# A minibinder against the phosphatase YwlE

The binder covers a surface made largely of loops, with neighbouring helices, on YwlE, a low molecular weight protein-tyrosine-phosphatase from Ruminiclostridium. The patch mixes hydrophobic side chains, exposed backbone and a few charges, and the 86-residue binder meets it mainly with its first two helices.

Target sequence: MEPGYKEQKAPHIVFVCTGNTCRSCMAEGIFRAFSQQEKTLQEMAVSSRGIQAFDGEPASSHSVAALKKLWDIDISIHKAKLLSKADVENAGLILTMTRQHRDFLRSAFPEKKSSVYTLKEYAYPRLSQEAVSIDIADPYGMPYESYESCAEEIFDSVQAVIGNLTANS

Starting binder: QDEETREYAERLFRQIRKFAEKNGGTLDKDEFHFQFSIFLQNAGLFKFIVELLKKKDPELYRQFLEALKDSPYLPQELLDYIEENQ

The two are predicted to dock like this:
């Protein structure tokens, strides 16, 4: 095994889900909105991608509506983008919505293993994977209320991530 | 159902063609495997993609088969299909 790649400060966080129209773009929007209040995070770039995204697709209408309703966050200009190798190589931290996403990326990029986590495991590092699901379920095709619940779960996790990043900076 | 899969395949076909255009008209094997491996594991979708490539872009079709013939991400059923169409 090669020596671990150490990330002392992550200049670019990438949120990853399947299609980049629901979960990961909501996470990006929430992180962008709330990280600006932290001086140590103001220079940090954030983006989102999908492992099975079609470039140019807009965020789902339910995702746009949920973020507007809950936090007055506007992601209506979001366009989905397929995750590239360069995205992975250039990111300082990659936060995936599920273990399946994380494990795929860790297998494809063994040297980036210390930079790829699920959102929830990074947010809550003391959680047992057996005790609490660390995946954020895909709300695609579900009613608006499912998107709202998903957004709230992402919000709580992103706030915890922001706390972790400021504590370590 | 079949119609939804065909529509999805058309969108994927266009994205593969765009990928090739950005790479000088070729499929960079390493990046192509990474970006498209999960899409291509669905056998039904895979067969529609092959049909579209063969019909609409024969040069890209040859590159597609060549790029995937030794892919570590494809199930054996699809690798066998690729070999039969070489």
């Amino acid at each position: 095994m090669e020596p671990g790649y150490k990330e002392q400060k992550a200049p670019h966080i990438v949120f990853v889900c399947t299609g980049n129209t629901c979960r990961s773009c909501m996470a990006e929007g929430i992180f962008r909105a709330f990280s600006q209040q932290e001086k140590t995070l103001q220079e940090m770039a954030v983006s989102s991608r999908g492992i099975q995204a079609f470039d140019g697709e807009p965020a789902s209408s339910h995702s746009v509506a949920a973020l507007k309703k809950l936090w007055d966050i506007d992601i209506s200009i979001h366009k989905a983008k397929l995750l590239s190798k360069a995205d992975v190589e250039n990111a300082g931290l990659i936060l995936t919505m599920t273990r399946q996403h994380r494990d795929f990326l860790r297998s494809a990029f063994p040297e980036k293993k210390s930079s790829v986590y699920t959102l929830k495991e990074y947010a809550y590092p003391r959680l047992s994977q057996e005790a609490v699901s660390i995946d954020i379920a895909d709300p695609y095709g579900m009613p608006y209320e499912s998107y709202e619940s998903c957004a709230e779960e992402i919000f709580d996790s992103v706030q915890a991530v922001i706390g972790n990043l400021t504590a370590n900076s | 159902q079949d119609e939804e899969t065909r529509e999805y395949a058309e969108r994927l076909f266009r994205q593969i063609r765009k990928f090739a255009e950005k790479n000088g008209g070729t499929l960079d094997k390493d990046e192509f495997h990474f970006q498209f491996s999960i899409f291509l594991q669905n056998a039904g979708l895979f067969k529609f993609i092959v049909e579209l490539l063969k019909k609409k872009d024969p040069e890209l079709y040859r590159q597609f088969l060549e790029a995937l013939k030794d892919s570590p991400y494809l199930p054996q059923e699809l690798l066998d299909y690729i070999e039969e169409n070489q």

All structures and binding outcomes here are computed predictions, not measurements. Each round makes one or more swaps in the current lead, the best binder so far, and is compared with it.

## The Gln52 and Phe54 loop of the target

Q: Binder Leu12, in the first helix, only grazes the target's Phe54. Does swapping Leu12 to Gln cost any binding?

A: Yes, a large loss is predicted, and the model cannot place the binder reliably. So slight a contact hardly explains that; leucine may be supporting the binder's own fold.

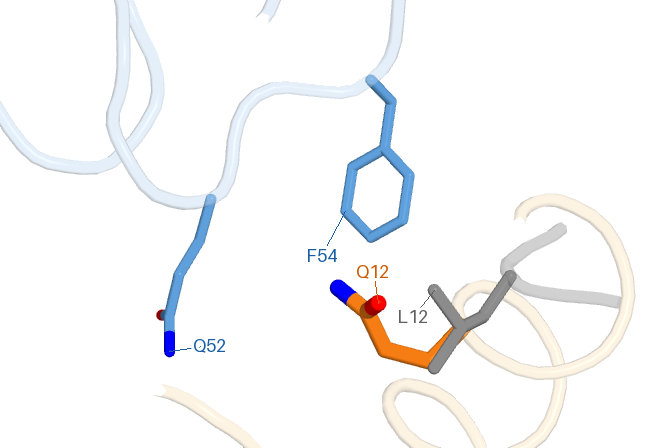
Leu12 to Gln beside target Gln52 and Phe54, with the old side chain gray, the new one orange and target residues blue. In every panel, a dashed line is a polar contact in that particular model; only those that persist from model to model count as bonds in the text.

Q: Binder Ile38, in the second helix, rests against the target's Ile51, Gln52 and Phe104. Does binding get worse or better with Ile38 to Met?

A: Better, by prediction, and this becomes the current lead. Met38 keeps all three partners, and its backbone now hydrogen-bonds to Gln52. A flexible, unbranched chain probably settles between them more easily.

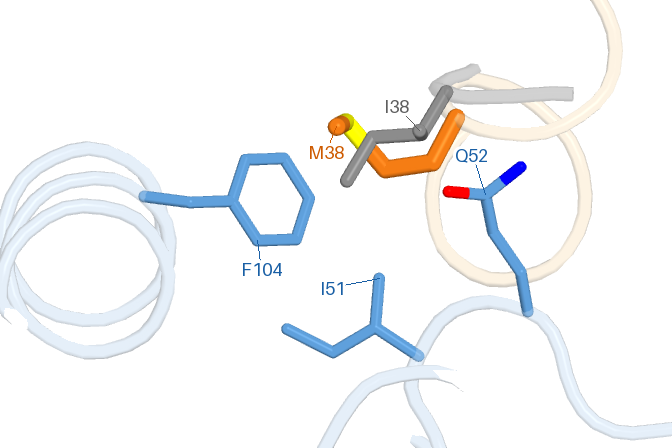
Ile38 to Met with target Ile51, Gln52 and Phe104.

Q: Binder Phe39 lies against the target's Gln52, Phe54 and Leu82. Does Phe39 to Val strengthen or weaken the complex?

A: It weakens the modelled complex greatly. Val39 reaches only Gln52. Binder Met38 picks up target Gln100, but binder Gln15 loses its hydrogen bond to the target's Asp55 backbone. Valine seems too short to span a space that suits a ring.

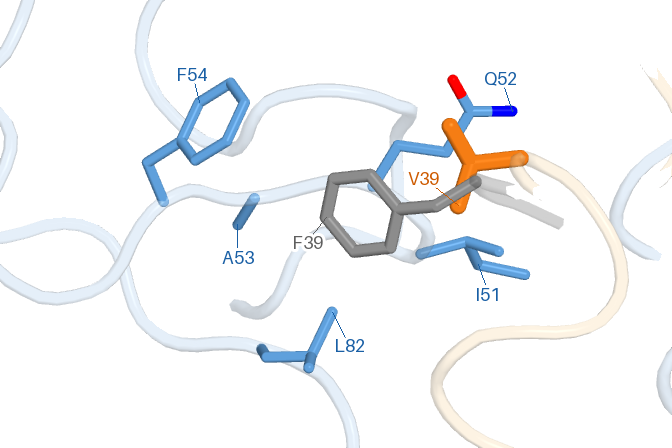
Phe39 to Val with target Ile51, Gln52, Ala53, Phe54 and Leu82.

## The hydrophobic pocket and its Lys85 rim

Q: Binder Phe34 sits in a pocket formed by the target's Leu83, Ser84, Lys85, Phe104, Leu105, Ala108 and Phe109, while Phe39 touches Gln52, Phe54 and Leu82. Is Phe34 to Glu with Phe39 to Leu an improvement?

A: No, it is a severe predicted regression, with no dependable docked structure. Burying a charge in that oily pocket is a likely cause, though the loss of the ring at 39 may contribute.

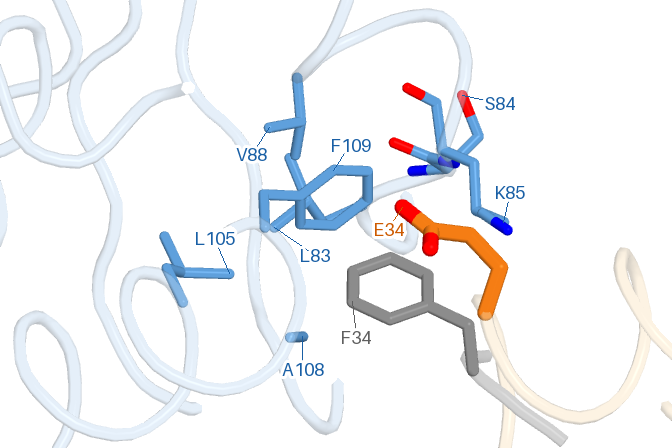
Phe34 to Glu, overlaid on the earlier pose, with target Leu83, Lys85, Leu105 and Phe109.

Q: Binder Arg11 touches target Phe54 and forms a salt bridge with Glu57. Gln15 touches Phe54 and bonds to the Ala53 and Asp55 backbone, Glu31 bonds to the Lys85 backbone, and Phe36 brushes Leu82. After Arg11 to Pro, Gln15 to Met, Glu31 to Gln and Phe36 to Leu, is binding more or less avid?

A: Far less avid, the model suggests, and the placement is uncertain. Proline can disrupt a helix and methionine cannot replace glutamine's hydrogen bonds, but no single swap can be blamed.

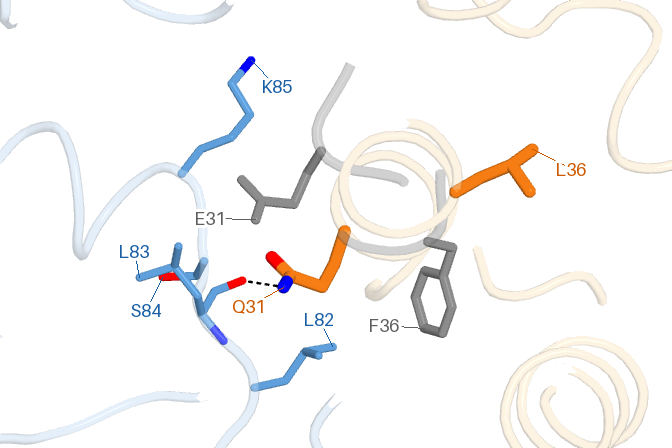
Glu31 to Gln and Phe36 to Leu with target Leu82 through Lys85.

Q: Binder Asp30 skims target Lys85, Glu31 bonds to its backbone, Phe34 fills the pocket and Gln35 leans on Leu82 and Ser84. Any benefit from Asp30 to Glu, Glu31 to Arg, Phe34 to Met and Gln35 to Leu?

A: None; the set is a major predicted liability and yields no trustworthy pose. Arginine may repel Lys85, and methionine may fill the pocket poorly, but these effects cannot be separated.

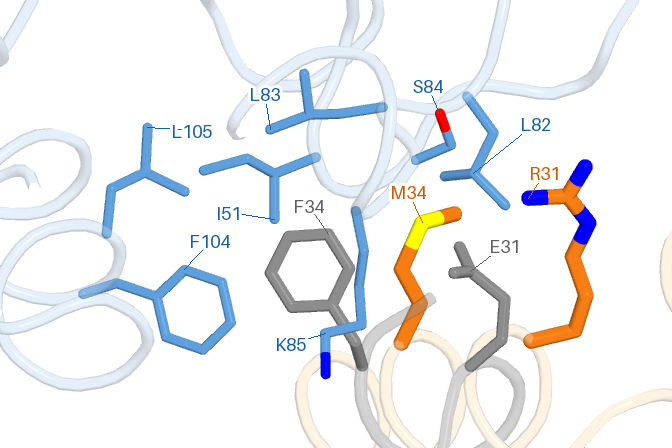
Phe34 to Met and Glu31 to Arg, overlaid on the earlier pose, with target Leu83, Lys85 and Phe104.

Q: Binder Gln35 contacts the target's Leu82 and Ser84. Does Gln35 to Ile cost anything?

A: Yes, much of the predicted binding is lost. Ile35 keeps only Leu82, and binder Glu31 lets go of target Lys85. A branched, nonpolar side chain may sit badly against this partly polar stretch.

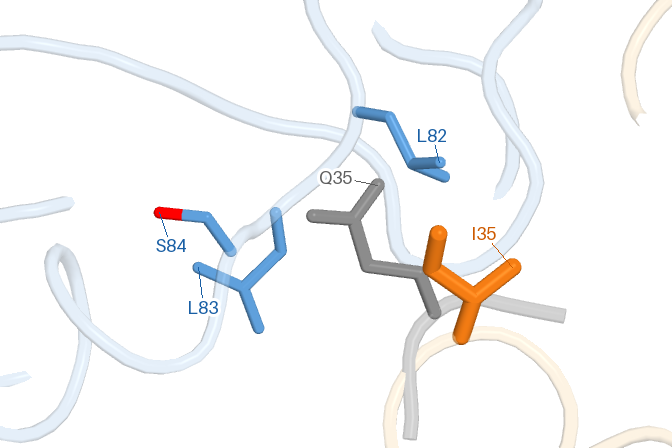
Gln35 to Ile with target Leu82, Leu83 and Ser84.

Q: Binder Glu31 touches target Lys85 and bonds to its backbone, and Phe39 meets Gln52, Phe54 and Leu82. Is binding worse or better with Glu31 to Pro and Phe39 to Tyr?

A: Much worse, according to the model, which finds no convincing arrangement. Proline could distort the second helix, so tyrosine cannot be judged separately.

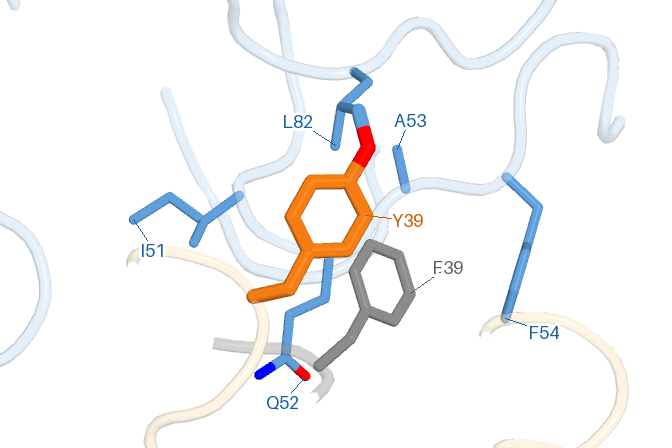
Phe39 to Tyr with target Gln52, Ala53, Phe54 and Leu82.

Q: Binder Arg11 pairs with target Glu57, Asp30 skims Lys85, Phe34 occupies the pocket, and Tyr73, in a binder loop, rests on Ala108. Do Arg11 to Lys, Asp30 to Glu, Phe34 to Tyr and Tyr73 to His strengthen or weaken the complex?

A: They weaken it sharply in the prediction, leaving the pose unresolved. The swaps look mild, but the pocket may have no room or partner for a hydroxyl. The other three could share the blame.

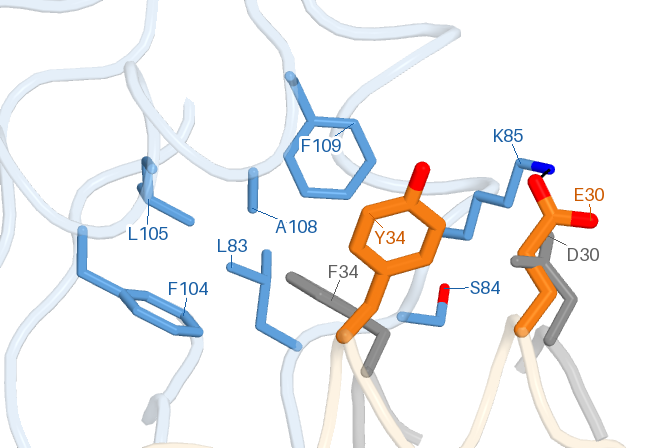
Phe34 to Tyr and Asp30 to Glu with target Lys85, Phe104, Ala108 and Phe109.

Q: Binder Glu31 bonds to the target's Lys85 backbone, and Ser37 hardly reaches Phe104. Does Glu31 to Asp with Ser37 to Ala improve binding?

A: Yes, a predicted improvement, and both swaps enter the current lead. Asp31 gives up the hydrogen bond and only brushes Lys85, but Ala37 sits against Phe104, and binder Phe34 gains target Val88. Closer hydrophobic packing may outweigh the lost bond, although neither swap is tested alone.

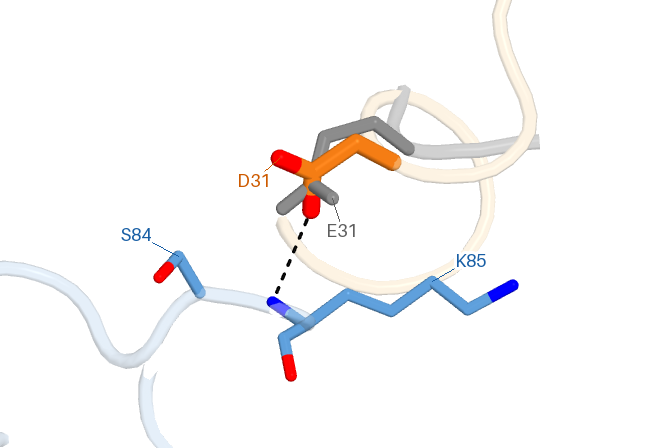
Glu31 to Asp with target Ser84 and Lys85.

## Between the target's Phe54 and Phe104

Q: Binder Phe39 still contacts the target's Gln52, Phe54 and Leu82. After Phe39 to His, is binding more or less avid?

A: Apparently neither; predicted binding is about the same, so the current lead stays. His39 keeps those partners and bonds to the target's Ala53 backbone. Binder Gln15 loses its own bond there but gains one to Asp55, and binder Leu12 settles on Phe54. Histidine seems to preserve the ring's packing while reshuffling hydrogen bonds.

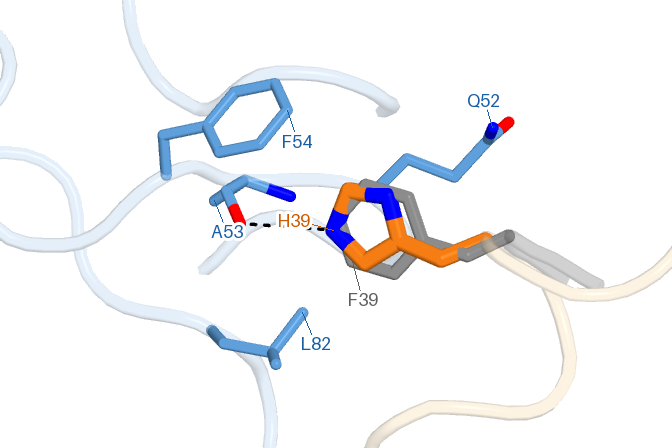
Phe39 to His with target Gln52, Ala53, Phe54 and Leu82.

Q: Binder Phe36 and Phe39 both touch target Leu82, and Phe39 also meets Gln52 and Phe54. Any benefit from Phe36 to Gln with Phe39 to Trp?

A: No, the computed penalty is large, and the binder docks differently. Gln36 bonds to the target's Ile51 and Leu83 backbone, while Trp39 leaves Phe54 and Leu82 for a site including Thr18, Gln100, His101 and Phe104. Tryptophan may be too bulky for the original spot; the new contacts do not appear to compensate.

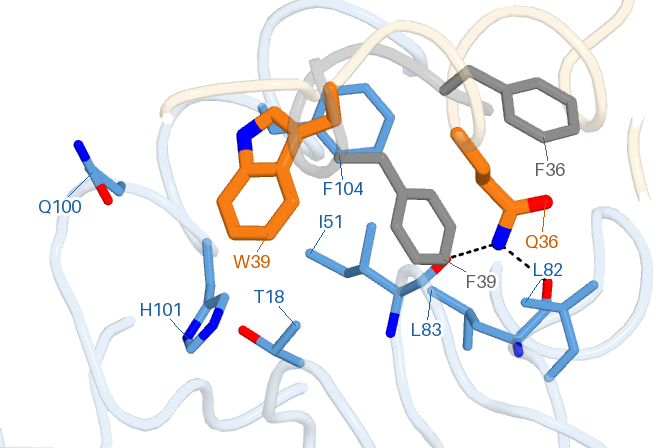
Phe39 to Trp and Phe36 to Gln, with the old binder overlaid on the new pose, near target Thr18, Ile51, Leu82 and Phe104.

Q: Binder Arg11 contacts the target's Phe54 and Glu57, and Met38 contacts Ile51, Gln52 and Phe104. Do Arg11 to Lys and Met38 to Phe cost anything?

A: Yes, predicted binding falls. Both new residues keep the old partners, salt bridge included, and binder Gln15 adds a bond to target Asp55. The contacts do not explain the drop.

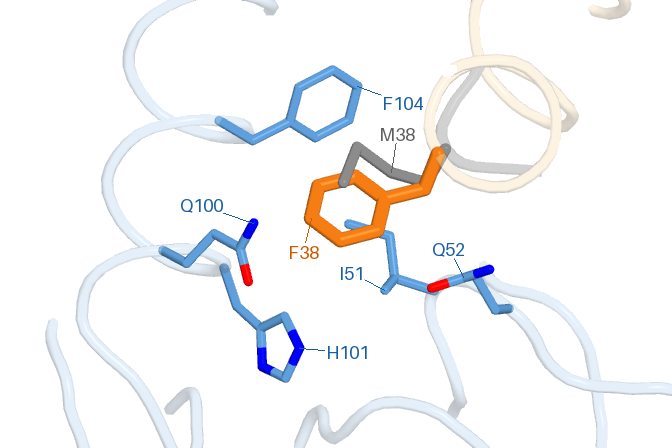
Met38 to Phe with target Ile51, Gln52, Gln100, His101 and Phe104.

Q: Binder Arg11 forms its salt bridge with target Glu57, and Phe34 fills the pocket, now including Val88. Is binding worse or better with Arg11 to Tyr and Phe34 to Asp?

A: Far worse in the model, with no credible pose. The pair removes a charge partner for Glu57 and again offers the hydrophobic pocket an acid; either could be costly.

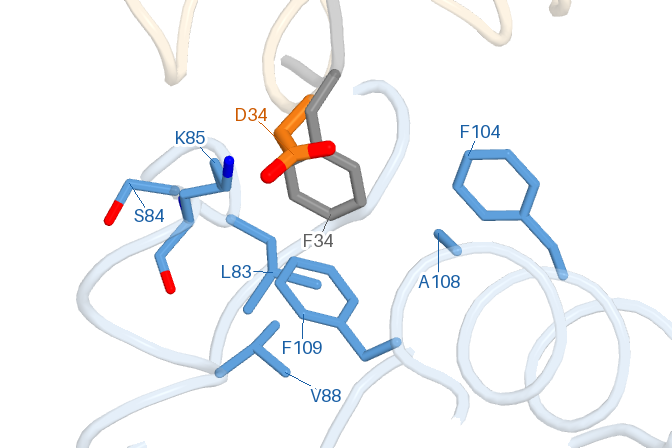
Phe34 to Asp, overlaid on the earlier pose, with target Leu83, Val88, Phe104 and Phe109.

Q: Binder Met38 lies among the target's Ile51, Gln52 and Phe104. Does Met38 to Phe alone strengthen or weaken the complex?

A: It weakens the predicted complex, even though Phe38 keeps these partners and adds Gln100. This swap could therefore account for the earlier drop alongside Lys11. A rigid ring probably fits here less well than a flexible chain.

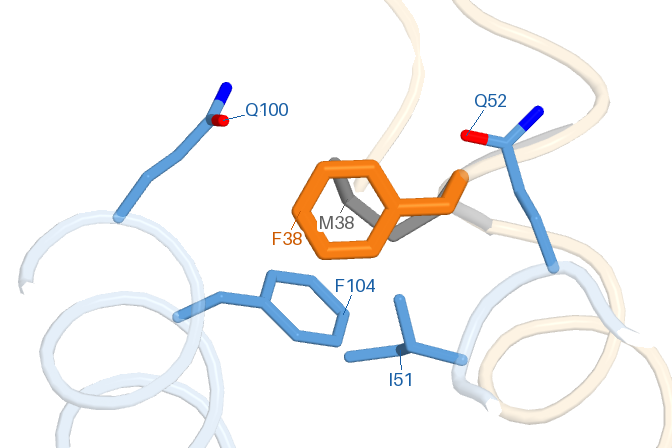
Met38 to Phe with target Ile51, Gln52, Gln100 and Phe104.

## Where both helices meet the target's loops

Q: Binder Tyr8 and Gln15 touch target Phe54, Gln15 bonds to the Ala53 and Asp55 backbone, Asp30 pairs with Lys85, and Met38 meets Ile51, Gln52 and Phe104. Are Tyr8 to Leu, Gln15 to Tyr, Asp30 to Glu and Met38 to Ile an improvement?

A: No, a steep regression is predicted, and the docking is unreliable. The set undoes the helpful methionine and removes glutamine's amide, though each swap's share is unknown.

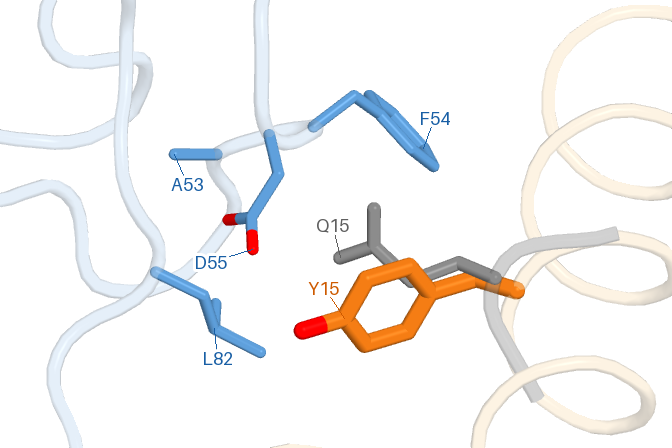
Gln15 to Tyr with target Ala53, Phe54, Asp55 and Leu82.

Q: Binder Leu12 makes only glancing contact with target Phe54. After Leu12 to Tyr, is binding more or less avid?

A: Much less avid, the prediction indicates. Tyr12 does press on Phe54, but binder Phe39 loses that residue, Gln15 loses its bond to the target's Asp55 backbone, and Phe34 loses target Val88. Given the glutamine result too, this position seems to need leucine's size and nonpolar character.

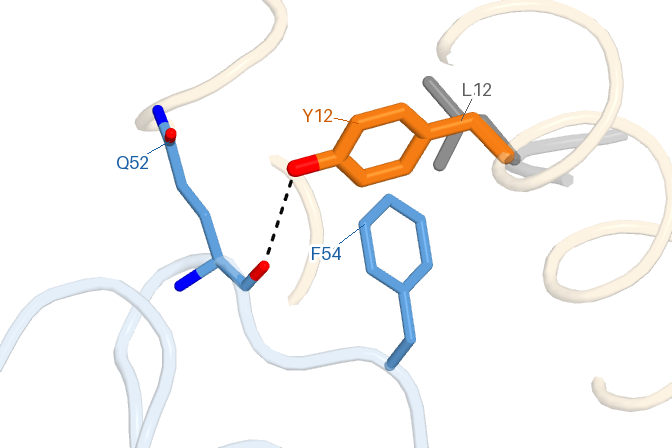
Leu12 to Tyr with target Gln52 and Phe54.

Q: Binder Gln35 touches target Leu82 and Ser84; Met38 touches Ile51, Gln52 and Phe104; and Phe39 touches Gln52, Phe54 and Leu82. The binder's Leu52, in its third helix, has no consistent target contact. Any benefit from Gln35 to Ser, Met38 to Gln, Phe39 to His and Leu52 to Ile?

A: Yes, a predicted benefit, and all four join the current lead. Ser35 keeps Leu82 and bonds to the target's Leu83 backbone, Gln38 keeps methionine's partners, and His39 gives up Leu82 but bonds to the Ala53 backbone. Binder Leu12 closes on Phe54, while Ile52 still makes no lasting contact. Satisfying exposed backbone plausibly helps, but histidine alone is neutral and no single swap can take the credit.

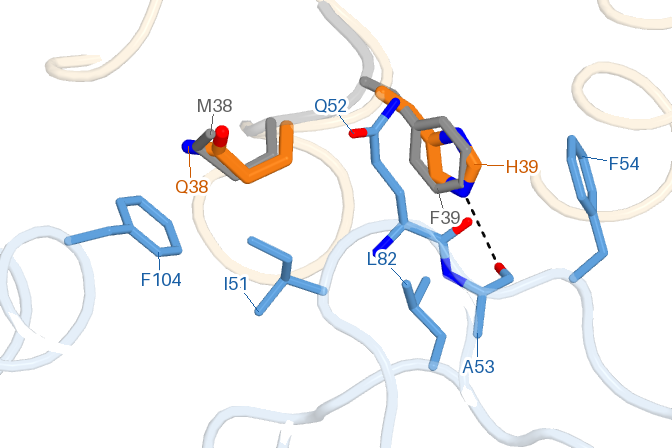
Phe39 to His and Met38 to Gln with target Ile51, Gln52, Ala53, Phe54 and Phe104.

## What this surface asks of a binder

That round gives the best design overall, with a confidently modelled interface and far better predicted binding than the start. It carries Asp31, Ser35, Ala37, Gln38, His39 and Ile52.

Final binder: QDEETREYAERLFRQIRKFAEKNGGTLDKDDFHFSFAQHLQNAGLFKFIVEILKKKDPELYRQFLEALKDSPYLPQELLDYIEENQ

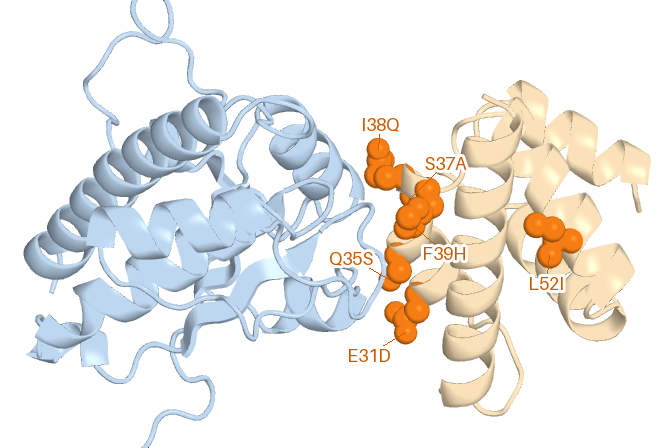
The final complex, with the target pale blue, the binder pale orange and the side chains that differ from the start as orange spheres.

The predictions favor keeping binder Phe34 in the target's hydrophobic pocket, with Ala37 and Tyr73 against target Phe104 and acidic residues at 30 and 31 beside target Lys85. Every replacement of Phe34 fares badly, though always in company with other swaps.

Along the target's loops, they favor a small polar residue at binder position 35, a flexible unbranched one at 38, and a modest ring, histidine or phenylalanine, at 39. In the first helix, the favored arrangement has Tyr8 and Leu12 on target Phe54, a positive charge at 11 facing target Glu57, and Gln15 bonding to the loop backbone.

The predictions argue against glutamine or tyrosine at binder position 12, isoleucine at 35, phenylalanine at 38 and valine at 39. On the weaker evidence of combined swaps, they also discourage acids in the pocket, tryptophan at 39 and proline in either contacting helix.